# Shaping a nanobody against an EthD domain

The starting design is a 123-residue nanobody that sits across helix, strand and loop residues of its target, an EthD domain-containing protein from Pseudomonadota.

Target: MYTVAFIMKRKPGMSLEEFLAYYKDRHGPRMVELIKDEGLISYDHFPVDVEITDGRYVAKDGPAYDAISVYTFETQEQAEKCWAFPDVITDSEAFIDFETMVTLPAARRKVFPLS

Starting design: QVQLVESGGGLVQPGGSLRLSCAASGRLLTFDVMNWVRQPPGKGLEWVSGIIFKLGAIVYADSVEGRFTIIRDNDKKMVYLQMTSLKTEDTAVYYCAKDNGKSGWGSLDFDSEGQGTQVTVSS

A model of the two together, with the target as the first chain:
């Protein structure tokens, strides 16, 4: 299995509301359409939770980052093939600030529950 | 702005091997594509291969697939083109070039290019 996280900020000039709407309503469904048959095992969104913000969890002027996407594929080669799809690149660039996006290949370890 | 510097060109016999290097300086973005392109004598540019540097996605032109291998070194910000089974028609100036991933594979629409390195395949 191969897991990768993308940690994202919205494009300059986009509101957080616009970013979160595009992420949920356009990008998520579009990515599934493009990559679900390419060995995708799971795809999870972790948008920033703005409803619990009181300055302790999200900065007063908004968070440094706006969301985390986590993909798990059967193999690394399948994931790398998907990143080469032009429509994956163009739909991602429509709302994500590529200058600040962090890519983190990760190993998943289940600590709780153990089984 | 990314600066690109190629090296490793030279004279080689048909059937031989050669490895080109491209050093990148500056910040590469997640979907930035590092490309090899070539210009044969008296001809226009021909795309050879590309890699999305940070993500590892690789595509080759049909004419070089199976003979050429693109390789990256993340720590040194280096891209290599390992060429084998060289033919006289591979003779060209080889350029390293960068685009932002939006142009599609095989595009010649680059935002940065190196100075080029000469590869000559001749007996």
């Amino acid at each position: 299995m191969y897991t990768v996280a993308f940690i994202m900020k919205r494009k300059p000039g986009m509101s957080l509301e616009e970013f979160l709407a595009y992420y949920k309503d356009r990008h998520g469904p579009r990515m599934v359409e493009l990559i679900k048959d390419e060995g995708l095992i799971s795809y999870d969104h972790f948008p920033v939770d703005v409803e619990i913000t009181d300055g302790r969890y999200v900065a007063k002027d908004g968070p440094a980052y706006d969301a985390i996407s986590v993909y798990t594929f059967e193999t690394q080669e399948q994931a790398e093939k998907c990143w080469a799809f032009p429509d994956v690149i163009t739909d991602s660039e429509a709302f994500i600030d590529f200058e600040t996006m962090v890519t983190l290949p990760a190993a998943r370890r289940k600590v709780f529950p153990l089984s | 702005q990314v600066q690109l510097v190629e090296s490793g060109g030279g004279l080689v016999q048909p059937g031989g091997s050669l490895r080109l290097s491209c050093a990148a300086s500056g910040r590469l973005l997640t979907f930035d594509v590092m490309n090899w392109v070539r210009q044969p004598p008296g001809k226009g540019l021909e795309w050879v291969s590309g890699i999305i540097f940070k993500l590892g996605a690789i595509v080759y032109a049909d004419s070089v697939e199976g003979r050429f291998t693109i390789i990256r070194d993340n720590d040194k910000k280096m891209v290599y083109l390992q060429m084998t089974s060289l033919k006289t028609e591979d003779t060209a100036v080889y350029y390293c070039a960068k685009d932002n991933g939006k142009s599609g594979w095989g595009s010649l629409d680059f935002d940065s290019e190196g100075q080029g390195t000469q590869v000559t395949v001749s007996s």

Numbering runs sequentially along each chain, without an antibody scheme. Binder residues R27, L29, T30 and F31 line the target loop containing F98, E99 and M101. Binder L55 reaches the strands, while A57, K102 and W105 meet the helical surface. All structures and binding changes here are computed predictions, not observations.

## The target loop and neighbouring surfaces

Problem 1. Binder L29 rests on target E99, and binder T30 on target M101. What is the expected outcome of L29S with T30L?

Solution. Probably diminished binding, so the starting design remains the current lead. The variant has no reliable pose, and neither substitution can be singled out.

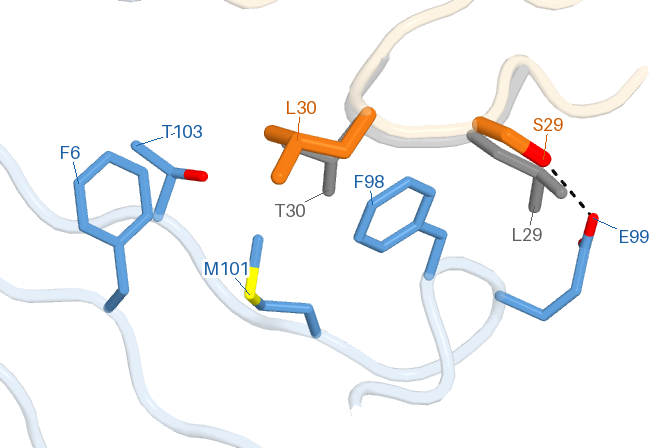
L29S and T30L near target F98, E99 and M101, with old side chains gray, new ones orange and target residues blue. Only one of the repeated predictions is pictured each time, with dashes for its possible hydrogen bonds; a bond that most other predictions lack is treated as absent in the text.

Problem 2. Binder I52 grazes target W83, A84 and I89, while binder K102 forms a salt bridge with target E93. With I52T and K102N, would binding remain the same?

Solution. No, it is predicted to decrease. The pose is uncertain; two smaller polar side chains may give up contact without replacing it.

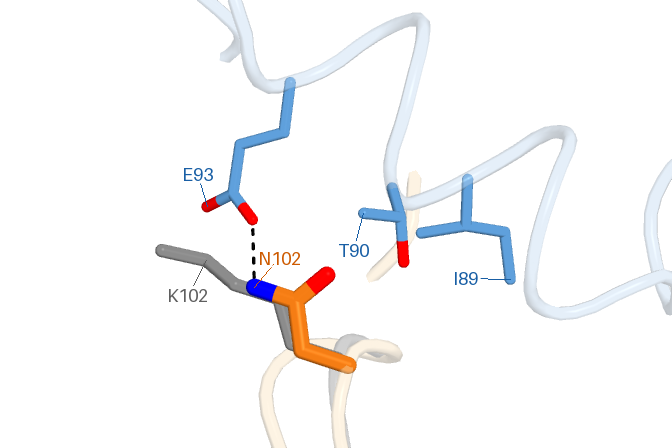
K102N beside target I89, T90 and E93.

Problem 3. Binder L55 nestles against target F6, W83 and T103. After L55H, does binding go down?

Solution. Yes, predicted binding falls, and no convincing placement emerges. Polar histidine probably suits this largely aromatic patch less well than leucine.

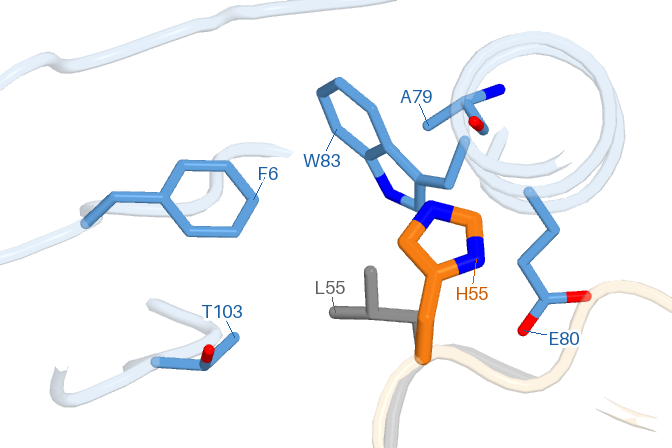
L55H, laid onto the earlier design's pose, near target F6, W83 and T103.

Problem 4. L29K replaces the leucine on target E99, and L55M the one on target F6, W83 and T103. Is this a better binder?

Solution. No, it is predicted to be poorer. Without a dependable pose, nothing shows that lysine pairs with the glutamate or that flexible methionine fits.

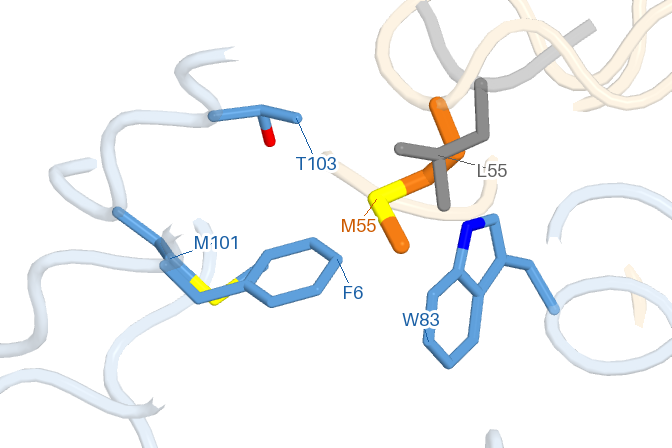
L55M among target F6, W83, M101 and T103.

Problem 5. K102L removes the binder's salt bridge to target E93. Does it favour or disfavour binding?

Solution. It strongly favours predicted binding, and this variant becomes the current lead. Leucine lies against target I89, T90 and E93, suggesting that broader nonpolar packing outweighs the charge pair.

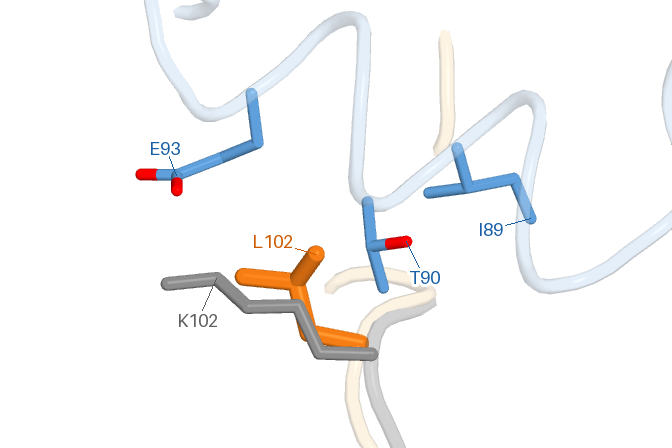
K102L beside target I89, T90 and E93.

Problem 6. In the current lead, binder T30 touches target M101 and hydrogen-bonds to target T103. What should we expect of T30W?

Solution. Probably much weaker binding. No trustworthy pose results; tryptophan lacks threonine's hydroxyl and may be too bulky here.

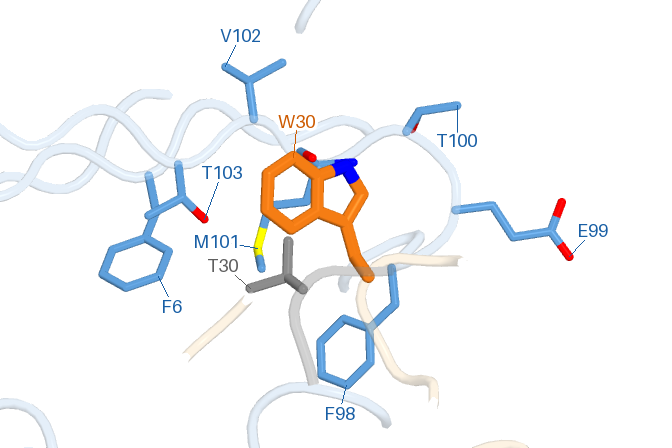
T30W near target F98, M101 and T103.

## The helical surface and aromatic patch

Problem 7. Binder I52 brushes target W83, A84 and I89, and binder G56 just reaches target E80. If I52M and G56D were the only differences from the current lead, would binding hold level?

Solution. No, it is predicted to drop sharply. The placement is unresolved. Aspartate might repel target E80, but methionine could also contribute.

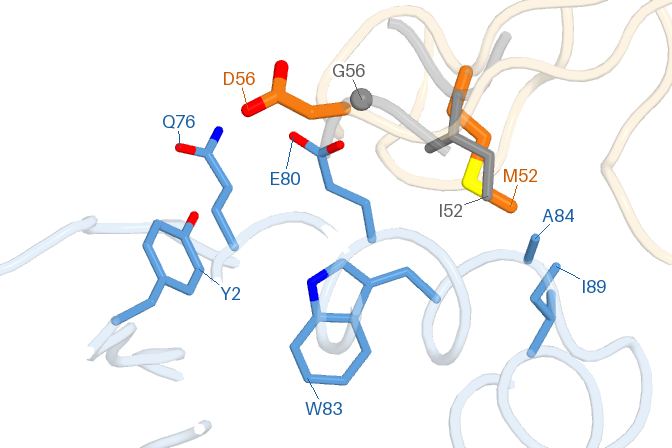
I52M and G56D near target E80, W83, A84 and I89.

Problem 8. Binder V59 and G101 lightly touch target A84 and I89, respectively. Does binding fall after V59T and G101L?

Solution. Yes, modelled binding falls steeply, with no settled pose. Leucine may crowd the space glycine leaves, though the two effects cannot be separated.

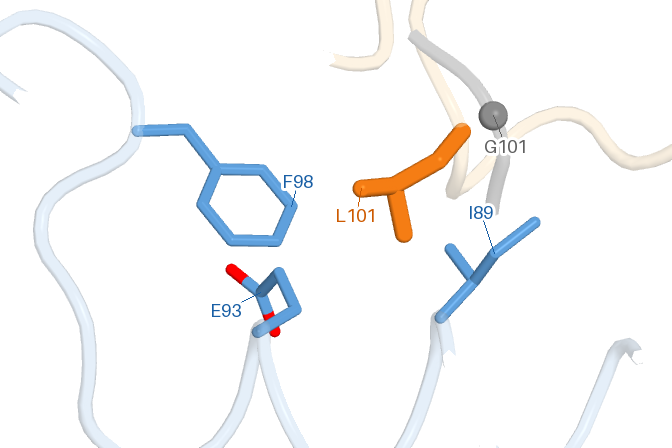
G101L near target I89, E93 and F98.

Problem 9. Binder L102 covers target I89, T90 and E93. Does L102Y make a better binder than the current lead?

Solution. No, it is predicted to be far poorer. Tyrosine keeps only the packing against target E93, so its flat ring apparently fits less well than branched leucine.

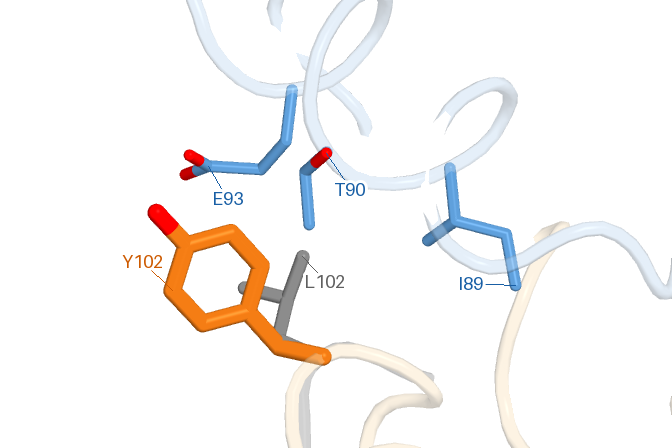
L102Y beside target I89, T90 and E93.

Problem 10. Binder G56 skims target E80, and binder G101 skims target I89. Do G56E and G101M together favour or disfavour binding?

Solution. They heavily disfavour predicted binding and leave the pose uncertain. Repulsion from target E80, crowding and lost glycine flexibility are all possible causes.

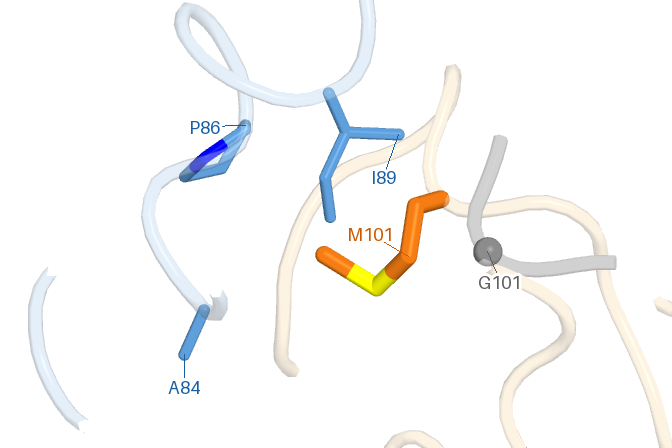
G101M near target A84, P86 and I89.

Problem 11. L55N places an amide where leucine meets target F6, W83 and T103. What is the expected outcome?

Solution. Probably greatly diminished binding, with no reliable placement. As with histidine, the likely cost is losing a hydrophobic partner for the target's rings.

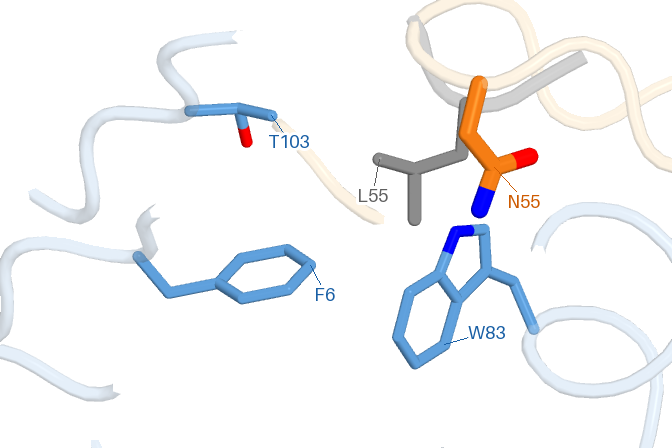
L55N, laid onto the earlier design's pose, near target F6, W83 and T103.

Problem 12. Binder I52 makes only glancing contact with target W83, A84 and I89. Would I52L alone leave binding unchanged?

Solution. No, it is predicted to decrease. Leucine packs against target W83, but binder A57 stops doing so. Moving the side chain's branch may disturb its neighbour's fit.

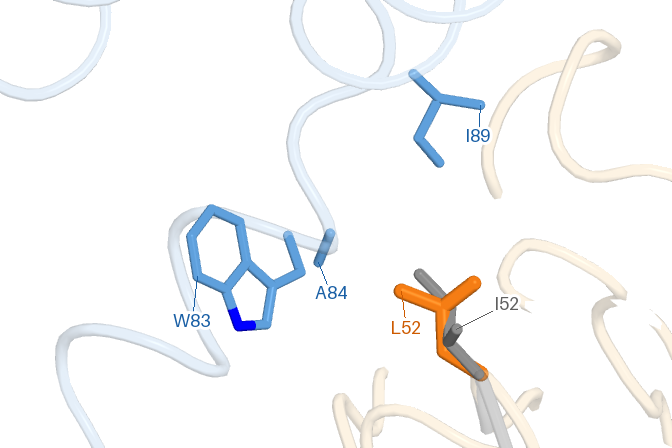
I52L beside target W83, A84 and I89.

Problem 13. Binder G101 scarcely meets target I89. Does binding go down after G101F?

Solution. Yes, predicted binding drops greatly, although phenylalanine presses against target P86 and I89. These contacts do not explain the loss. With leucine and methionine also appearing in poorer variants, the binder loop may need glycine's small size or backbone freedom.

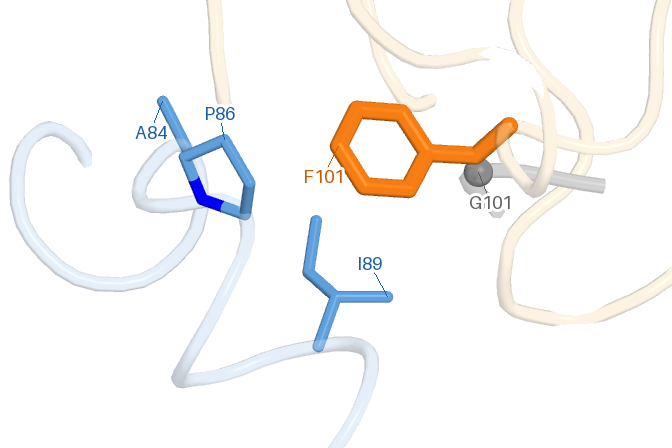
G101F beside target A84, P86 and I89.

## The loop backbone and helical contacts

Problem 14. Binder L29 leans on target E99, while binder M34 has no lasting target contact. Does L29S with M34I make a better binder?

Solution. Yes, it is predicted to bind better and becomes the current lead. Binder S29 and T30 each gain a hydrogen bond to the backbone of target F98; binder I34 makes no steady contact. Binder R27 loses a salt bridge to target E99, and binder L102 its packing on target I89. Serine may let the loops pair more closely, though M34I could contribute. L29S also appears in the first trial, where replacing T30 may mask any benefit.

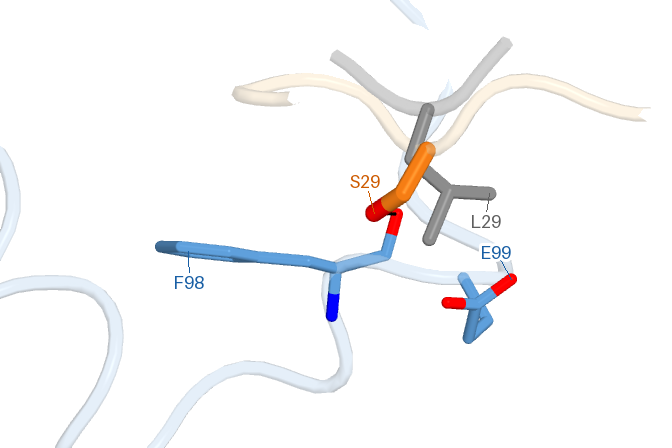
L29S beside target F98 and E99.

Problem 15. Binder G56 only grazes target E80, and binder S107 has no persistent target contact. Do G56H and S107G favour or disfavour binding?

Solution. They favour predicted binding, and both join the current lead. Histidine packs against target E80 and hydrogen-bonds to it, while binder W105 gains contact with target P86. Binder G107 makes no steady contact. A hydrogen-bond donor plausibly suits the glutamate better than the acids tried earlier, but S107G may also help by reshaping its loop.

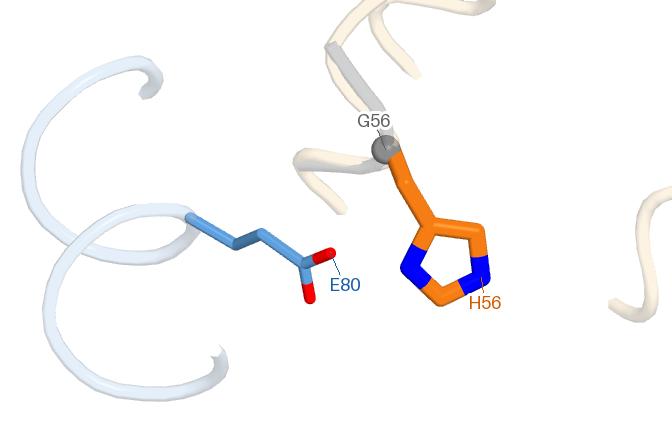
G56H beside target E80.

Problem 16. Binder T30 hydrogen-bonds to the backbone of target F98 and M101 and rests on the latter; binder L102 lies on target T90 and E93. What is expected of T30I with L102A?

Solution. Probably much weaker binding. Isoleucine packs against target F98 and M101 without those hydrogen bonds, and alanine hardly reaches target I89 and T90. Either loss could account for the decline.

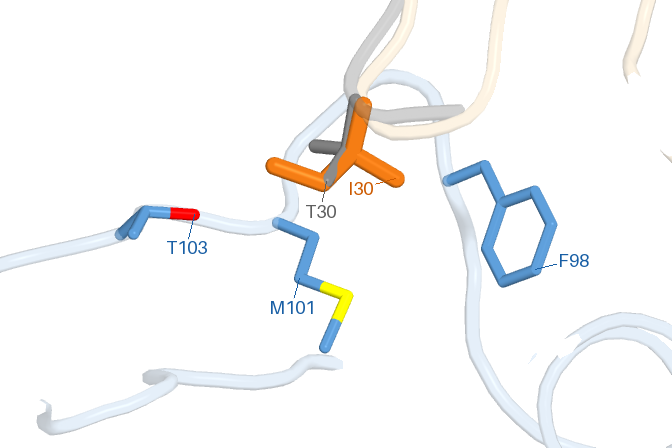
T30I near target F98, M101 and T103.

## The whole interface

The best design comes from trial 15. It carries L29S, M34I, G56H, K102L and S107G, and is predicted to bind far better than the start, with a confidently modelled interface.

Final design: QVQLVESGGGLVQPGGSLRLSCAASGRLSTFDVINWVRQPPGKGLEWVSGIIFKLHAIVYADSVEGRFTIIRDNDKKMVYLQMTSLKTEDTAVYYCAKDNGLSGWGGLDFDSEGQGTQVTVSS

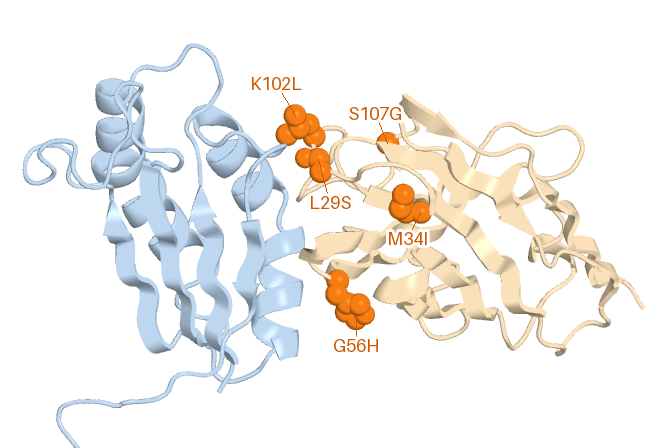
The final complex, with the target pale blue, the binder pale orange and side chains that differ from the start as orange spheres.

Along the target loop, the predictions favour small hydroxyl-bearing residues: binder S29 and T30 hydrogen-bond to its backbone, while aromatic F31 packs against target I89, F98 and M101. They favour leucine at binder position 55, against target F6, W83 and T103, and at 102, against target T90 and E93. Binder H56 offers target E80 a hydrogen-bonding partner, and the binder's small A57 and large W105 together cover target W83, A84 and P86.

The predictions also favour keeping binder I52 and G101, despite their slight contacts. They argue against polar residues at binder position 55, bulk at 101 and tyrosine at 102. Larger hydrophobic residues at 30 and acids at 56 also look unfavourable, though most of that evidence comes from paired substitutions.